The target is dUTPase from Listeria: MNIEKMLEIQTQVDAKIMEKVDIDKPLLQNNLKLALQVEIAEFANELQSFKHWKHNKVIDDAKVKDELADCIAFALALINHYDIGNLNTELMLNTSEAESENKDSEITYSLLESLRISSDIWGQDDVVNILLILLNLAKNTLHFTEEEIEKAYMAKAKINMERQEEGY

The starting nanobody, numbered sequentially along its chain, is: EVQLVESGGGLVQPGGSLTLSCAASGFTFDRYVLAWYRQAPGKKRELVAGVLMRVSTKYMDSVKGRFTISRDNAKNSVYLQMNSLRAEDTAVYYCAAIRLVKIGPDSEYWGQGTLVTVSS

Folding the sequences together gives this model.
């Protein structure tokens, strides 16, 4: 997974969006924070880990990957917005965890932690931590490959670029 | 001045236990991944265990269930409890503090290392 390439692509997407937008930086920052929170909640809603009352849960992996891609897009947008430094992507990608015996508990805990951090972002480090939590959840709990995750993001970025070019 | 100082290395029998300590000075842990790495002779340095920013922990596969990393923010210290030690655990162990955001050349801090030898 090439996170540096994804950051470059996200810069292009956001630059295209900003061609038609007049917004000051503090409001843009808060809008991006809120958008990230919304997408984490939509991701949780597709994973359904917290829905103990549902007996016939049907998980749509394509929708799960699509919501994950939205989370990644807004996290990368915030990382680029802060623009403080480069990511230590080798450390982010070179760790492994033991298999969890309770998948729903791991999903719920990880997403609660992501939401907690997202409500109190002080800088780029906090957004990077959210991205790390989401990527590790996807790889180690949901068992998505790095290639599947990157492909889902690239598909989302392409759609977002096409919408802007069409005057959406 | 930023310093990381490891202690607790030594000679131990196979199956034995050892606790490594790392004391930090000159900074606080709140924006760093705290990690233990090890390097055996003729091998590359490898991640053994890490504490990612708040509560998440990571272990290399070969040490899972045998090693435990922990931190004590009040003492500005990180620990590695090593149980059921094996000959292949023999290495110099390094404490590291690493930012996930690389701001400049000083985004990583490393200790000098402590030797752990597992031998009968």
């Amino acid at each position: 997974m090439n996170i540096e390439k994804m950051l470059e692509i996200q810069t292009q997407v956001d630059a295209k969006i900003m061609e038609k937008v007049d917004i000051d930086k503090p409001l843009l920052q808060n809008n991006l924070k809120l958008a990230l929170q919304v997408e984490i909640a939509e991701f949780a809603n597709e994973l359904q880990s917290f829905k103990h009352w549902k007996h016939n849960k049907v998980i749509d992996d394509a929708k799960v990957k699509d919501e994950l891609a939205d989370c990644i897009a807004f996290a990368l947008a915030l990382i680029n917005h802060y623009d403080i430094g480069n990511l230590n992507t080798e450390l982010m990608l070179n760790t492994s965890e033991a298999e969890s015996e309770n998948k729903d508990s791991e999903i719920t805990y990880s997403l609660l932690e992501s939401l907690r951090i997202s409500s109190d972002i002080w800088g780029q480090d906090d957004v990077v931590n959210i991205l790390l939590i989401l990527l590790n959840l996807a790889k180690n709990t949901l068992h998505f490959t790095e290639e599947e995750i990157e492909k889902a993001y690239m598909a989302k970025a392409k759609i977002n670029m096409e919408r802007q070019e069409e005057g959406y | 001045e930023v310093q990381l100082v490891e202690s607790g290395g030594g000679l131990v029998q196979p199956g034995g236990s050892l606790t490594l300590s790392c004391a930090a000075s000159g900074f606080t842990f709140d924006r760093y991944v705290l990690a233990w790495y090890r390097q055996a002779p003729g091998k590359k340095r490898e991640l053994v265990a890490g504490v990612l920013m708040r509560v998440s922990t990571k272990y290399m596969d070969s040490v899972k269930g045998r090693f435990t990393i922990s931190r004590d923010n009040a003492k500005n210290s990180v620990y590695l409890q090593m149980n059921s030690l094996r000959a292949e655990d023999t290495a110099v162990y390094y404490c590291a503090a690493i930012r996930l955001v690389k701001i400049g050349p000083d985004s990583e801090y490393w200790g000098q290392g402590t030797l752990v030898t597992v031998s009968s």

All structures and binding outcomes here are predictions drawn from computed interfaces, not measurements.

Trial 1. What does changing binder Tyr59 to Glu, in CDR2, do to binding? The starting design cannot be placed reliably on the target, so Tyr59's contacts are unknown.

Prediction: It strengthens binding. Glu59 makes no consistent contact, so the gain is unexplained. This variant becomes the incumbent, the design each trial builds on and is compared with until a better one replaces it.

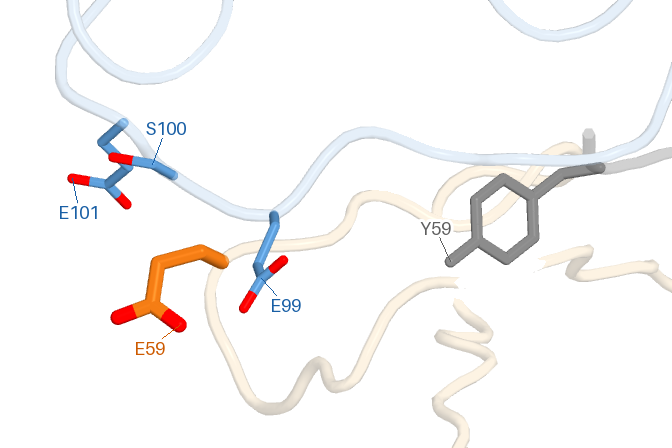
Tyr59 to Glu is shown with target Glu99, Ser100 and Glu101 (old side chain gray, new orange, target blue). Dashes in these pictures mark polar contacts in a single prediction; a bond that most other predictions lack is treated as absent in the text.

Trial 2. Binder Val55 grazes target Glu99. Is Val55 to Phe expected to enhance or reduce affinity?

Prediction: It is expected to reduce it. The variant has no reliable placement, perhaps because the ring is too bulky here.

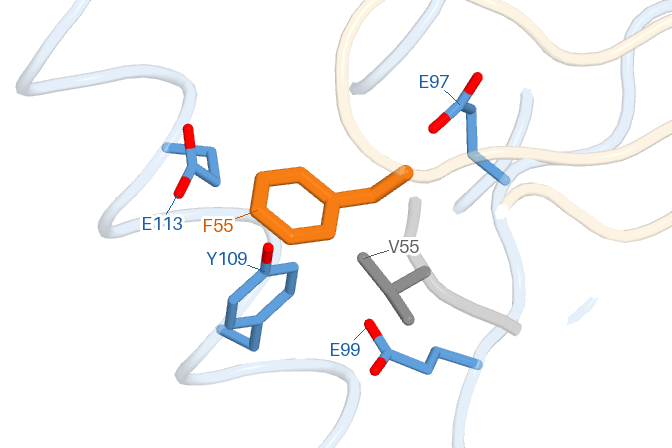
Val55 to Phe is shown with target Glu97, Glu99, Tyr109 and Glu113.

Trial 3. Binder Arg54 forms salt bridges with target Glu97 and Glu106, hydrogen-bonds to Glu97 and Ser110, and lies against Glu99 and Tyr109. If only improvements are worth making, does Arg54 to Pro qualify?

Prediction: It doesn't; binding goes down. The pose becomes uncertain, probably because proline offers this acidic patch neither positive charge nor hydrogen-bond donors.

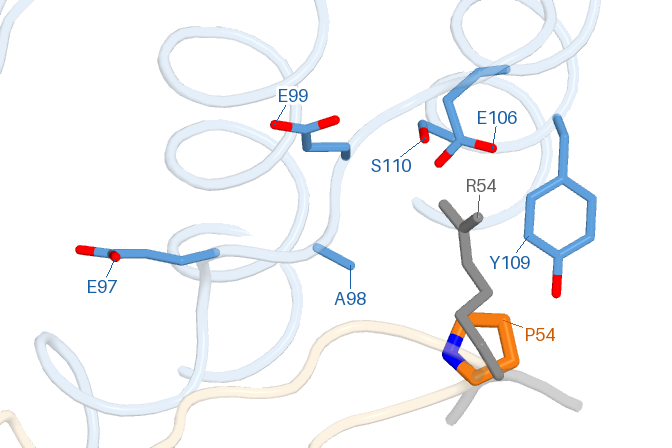
Arg54 to Pro is shown with target Glu97, Glu106, Tyr109 and Ser110.

Trial 4. Binder Ser56 brushes target Ala98. In CDR3, Leu100 pairs backbones with target Asn88 and nestles against Leu91, Met92 and Val128. What do Ser56 to Lys and Leu100 to Trp together do to binding?

Prediction: They weaken it greatly, leaving no dependable pose. Tryptophan may overfill the hydrophobic site, but this trial cannot separate the two changes.

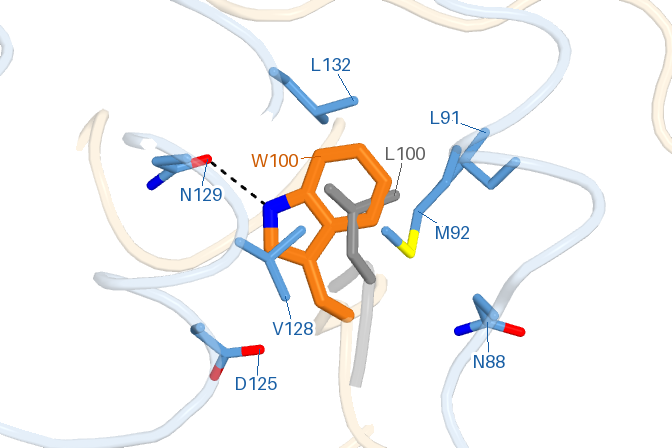
Leu100 to Trp is shown with target Asn88, Leu91, Met92 and Val128.

Trial 5. Is binder Leu100 to Phe alone, at that same hydrophobic site, expected to enhance or reduce affinity?

Prediction: It is expected to reduce it sharply. Again no clear pose emerges, suggesting that the site suits leucine's branched shape better than a rigid ring.

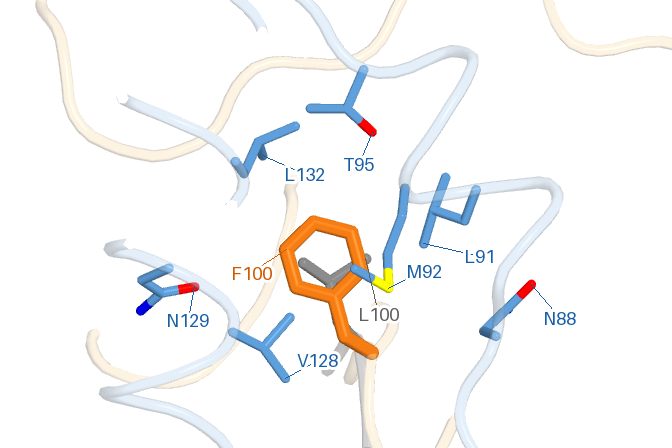
Leu100 to Phe is shown with target Leu91, Met92, Val128 and Leu132.

Trial 6. Binder Val101 rests against target Gly85, Gln124, Asp125 and Val128. Does Val101 to Glu qualify as an improvement?

Prediction: It doesn't; binding falls steeply. The placement is unresolved, plausibly because a carboxylate is costly to bury and is repelled by target Asp125.

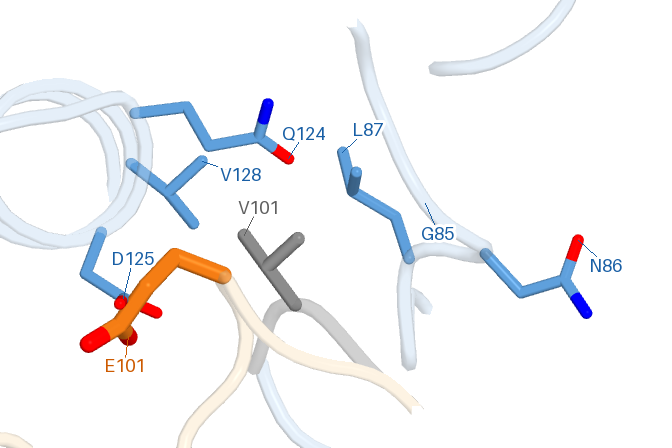
Val101 to Glu is shown with target Gly85, Gln124, Asp125 and Val128.

Trial 7. Binder Gly50 shares a backbone hydrogen bond with target Ser96. What does Gly50 to Thr do to binding?

Prediction: It weakens binding. Thr50 loses that bond and only skims target Leu91 and Thr95. Binder Met53 gains contact with target Asn129, but binder Leu47 and Leu52 lose contacts, so the added side chain may displace its neighbors.

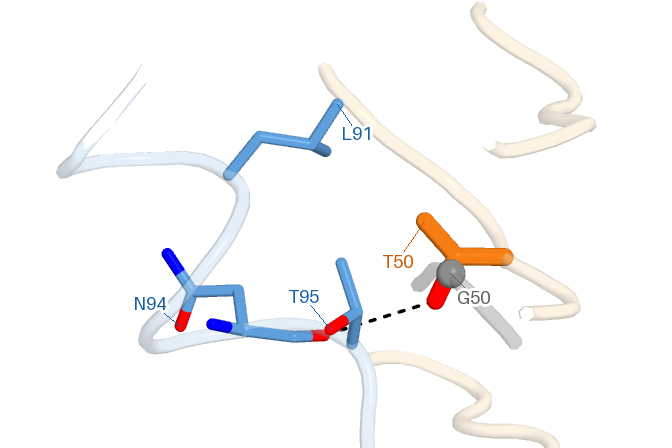
Gly50 to Thr is shown with target Leu91, Asn94 and Thr95.

Trial 8. Binder Val33, in CDR1, leans on target Leu91. Is Val33 to Met expected to enhance or reduce affinity?

Prediction: It is expected to reduce it. The pose is doubtful, and the longer side chain may simply lack room.

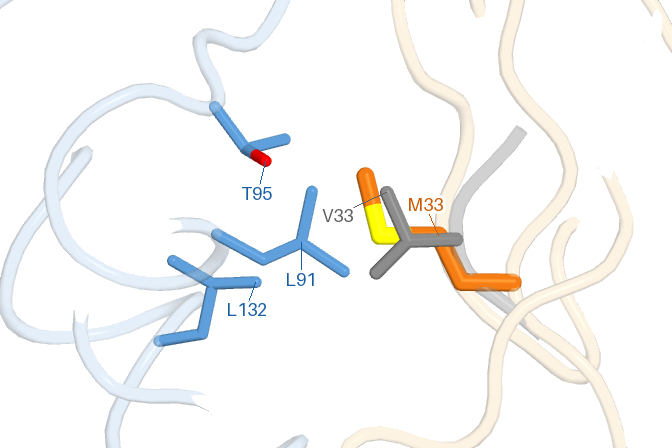
Val33 to Met is shown with target Leu91, Thr95 and Leu132.

Trial 9. Binder Ile103 has no consistent target contact. Does Ile103 to Lys earn a place on a budget reserved for improvements?

Prediction: It doesn't; binding goes down. Lys103 grazes target Gly85, and binder Arg54 and Lys102 gain packing, while binder Leu52 loses its hydrogen bond to target Glu97. These mixed shifts give no clear explanation.

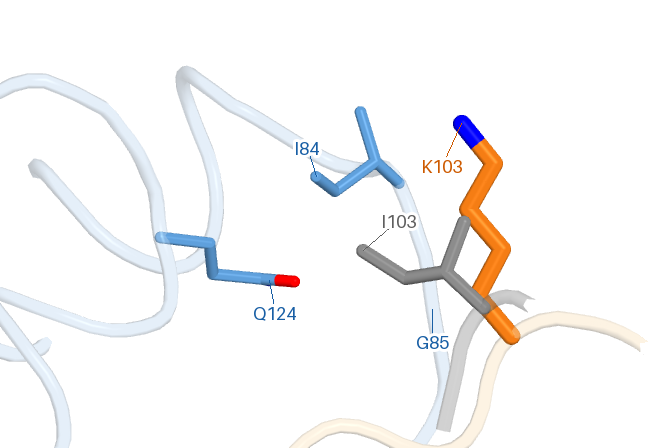
Ile103 to Lys is shown with target Ile84, Gly85 and Gln124.

Trial 10. Binder Asp30 lightly touches target Asn129, and binder Arg31 lies against target Asp125. What do Asp30 to Ser and Arg31 to Ser do to binding?

Prediction: They weaken it, and the pose becomes unreliable. Shorter side chains may give up useful CDR1 contact, though either change could be responsible.

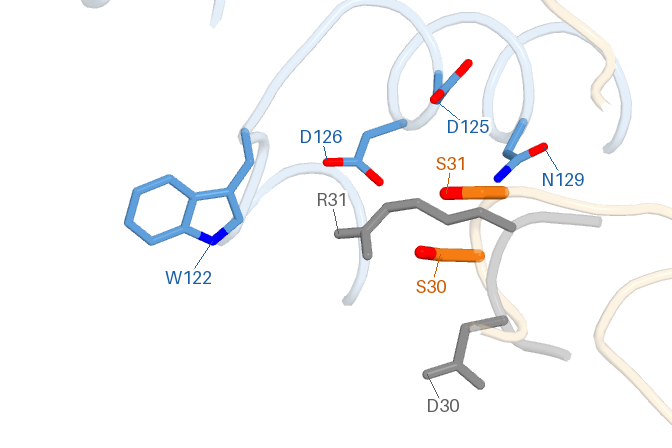
Asp30 to Ser and Arg31 to Ser are shown with target Asp125, Asp126 and Asn129.

Trial 11. Binder Ser56 makes only glancing contact with target Ala98. Is Ser56 to Val expected to enhance or reduce affinity?

Prediction: It is expected to enhance it greatly, and Val56 joins the incumbent. The pose shifts, Val56 pairs backbones with target Ser96, and binder Val55 settles against target Thr95, Leu132 and Asn136, although binder Leu47 and Leu52 lose contacts. Valine's preference for an extended backbone may encourage this strand-like pairing.

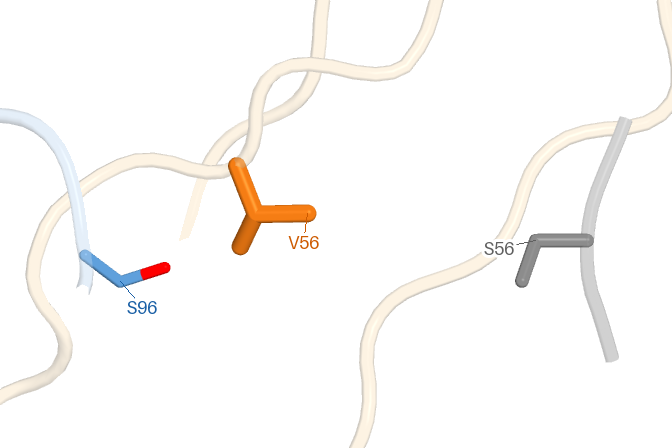
Ser56 to Val is shown with target Ser96.

Trial 12. Binder Lys58 lies against target Asn94, and their backbones hydrogen-bond. Does Lys58 to Leu qualify as an improvement?

Prediction: It doesn't; binding goes down. Leu58 contacts target Leu91 and Asn94 without the backbone bond, and binder Val56 loses one bond to target Ser96. The extra hydrophobic contact apparently cannot replace this pairing.

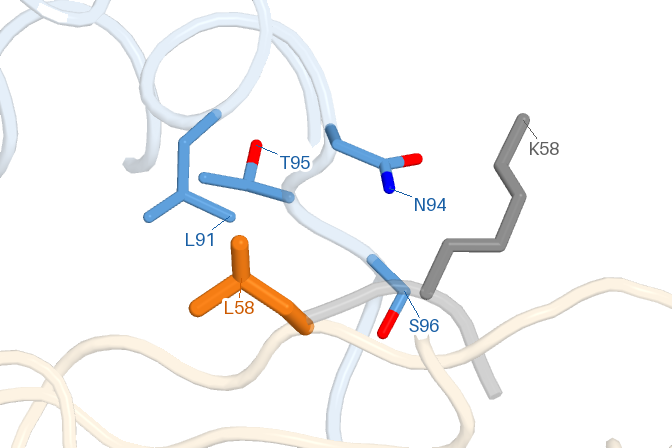
Lys58 to Leu is shown with target Leu91, Asn94 and Ser96.

Trial 13. Binder Ile98 presses against target Leu91. What does Ile98 to Tyr do to binding?

Prediction: It weakens binding greatly. No trustworthy pose remains, possibly because the ring crowds the cluster around target Leu91.

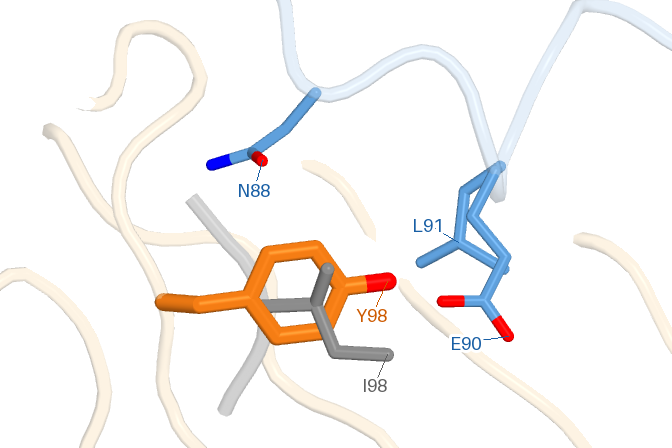
Ile98 to Tyr is shown with target Asn88, Glu90 and Leu91.

Trial 14. Binder Thr57 skims target Leu91 and Asn94 through Ser96, while binder Val101 fits against target Ile84, Gly85, Gln124, Asp125 and Val128. Are Thr57 to Ser and Val101 to Ser expected to enhance or reduce affinity?

Prediction: They are expected to reduce it sharply. Ser57 brushes target Ser96 through Ala98, and Ser101 retains only packing with target Gln124 while adding a hydrogen bond to Asp125. The pose shifts, with binder Val33 and Leu47 gaining contacts and Asp30, Arg31 and Val55 losing some. Lost nonpolar packing at binder position 101 is a plausible cause, but neither change is isolated.

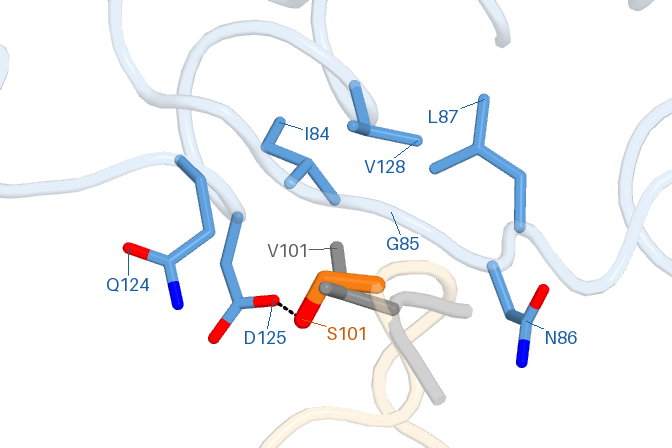
Val101 to Ser is shown with target Ile84, Gln124, Asp125 and Val128.

Trial 15. Binder Arg31 forms a salt bridge with target Asp125, and binder Met53 contacts target Glu113 and Ile117. Do Arg31 to Phe and Met53 to Tyr together qualify as an improvement?

Prediction: They qualify; binding goes up, and both join the incumbent. Phe31 trades the salt bridge for packing against target Asp125 and Asp126. Tyr53 keeps methionine's contacts and adds target Asn129 and Ile133. Binder Leu100 reaches target Leu132, while binder Val56 loses one hydrogen bond. The rings probably cover more surface, though neither can be credited alone.

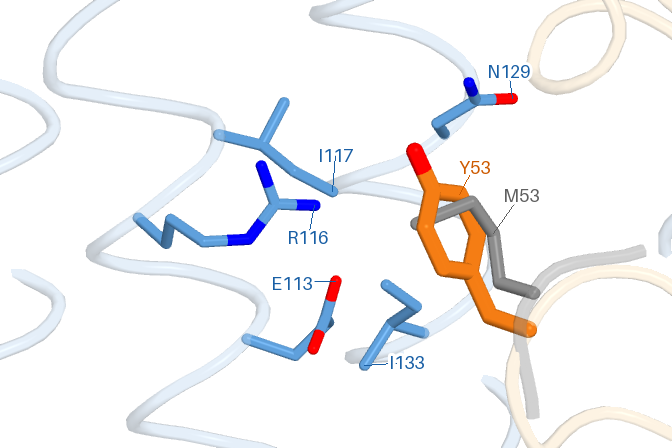
Met53 to Tyr is shown with target Glu113, Ile117, Asn129 and Ile133.

Trial 16. Binder Tyr53 spans target Glu113, Ile117, Asn129 and Ile133. What does Tyr53 to Asp do to binding?

Prediction: It weakens binding greatly. Asp53 touches only target Glu113, bringing like charges together, and binder Asp30 and Leu100 lose contacts too. Repulsion and lost packing likely both contribute.

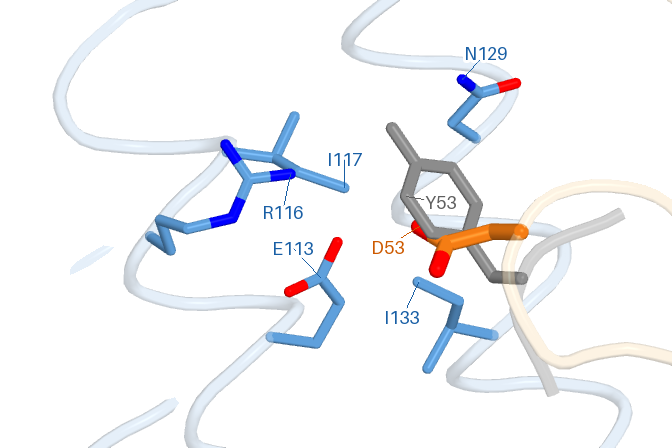
Tyr53 to Asp is shown with target Glu113, Ile117, Asn129 and Ile133.

Trial 17. Binder Val56 pairs backbones with target Ser96. Binder Lys102 does so with target Asn86 and also rests on Asn88. Are Val56 to Thr and Lys102 to His expected to enhance or reduce affinity?

Prediction: They are expected to reduce it sharply. Both pairings survive and Thr56 adds hydrogen bonds to target Ser96, but His102 loses contact with target Asn88. The contacts hardly explain so large a drop, and either change could cause it.

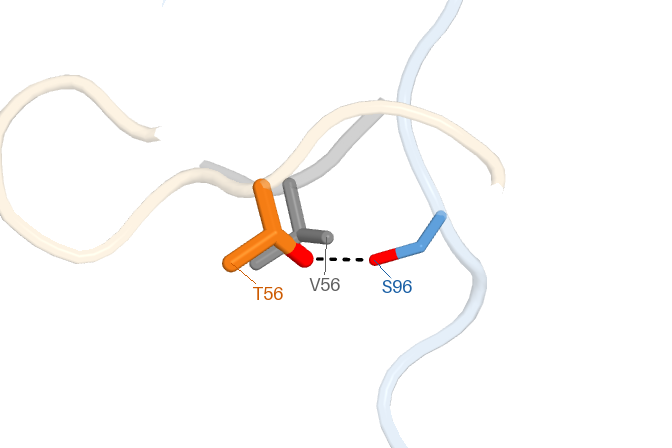
Val56 to Thr is shown with target Ser96.

The best design is the incumbent from trial 15, carrying Tyr59 to Glu, Ser56 to Val, Arg31 to Phe and Met53 to Tyr. It has a confidently modeled interface and is predicted to bind far better than the start.

Its sequence is: EVQLVESGGGLVQPGGSLTLSCAASGFTFDFYVLAWYRQAPGKKRELVAGVLYRVVTKEMDSVKGRFTISRDNAKNSVYLQMNSLRAEDTAVYYCAAIRLVKIGPDSEYWGQGTLVTVSS

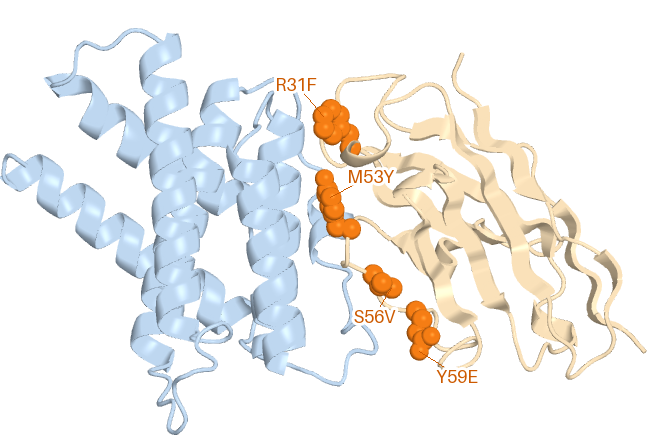
The final complex shows the target in pale blue, the binder in pale orange and side chains that differ from the start as orange spheres.

Against this target, the predictions favor a binder with closely fitted aliphatic side chains: Val33, Ile98 and Leu100 around target Leu91, Val101 against target Ile84 and Val128, and Val55 against target Leu132. They also favor backbone pairing, from binder Val56 and Lys58 to target Ser96 and Asn94, and from binder Leu100 and Lys102 to target Asn88 and Asn86.

Around that core, they favor the binder's aromatic Phe31 and Tyr53, taken as a pair, and positive charge at Arg54, facing target Glu106. Binder Arg99 also forms a salt bridge, with target Asp125, but is never varied. Binder Glu59 and Ile103 are preferred to the alternatives tried, for unclear reasons.

The predictions argue against added bulk at binder positions 33, 50, 55, 98 and 100, acidic side chains at 53 and 101, where the target is already negative, and trading a backbone hydrogen bond for extra side-chain contact.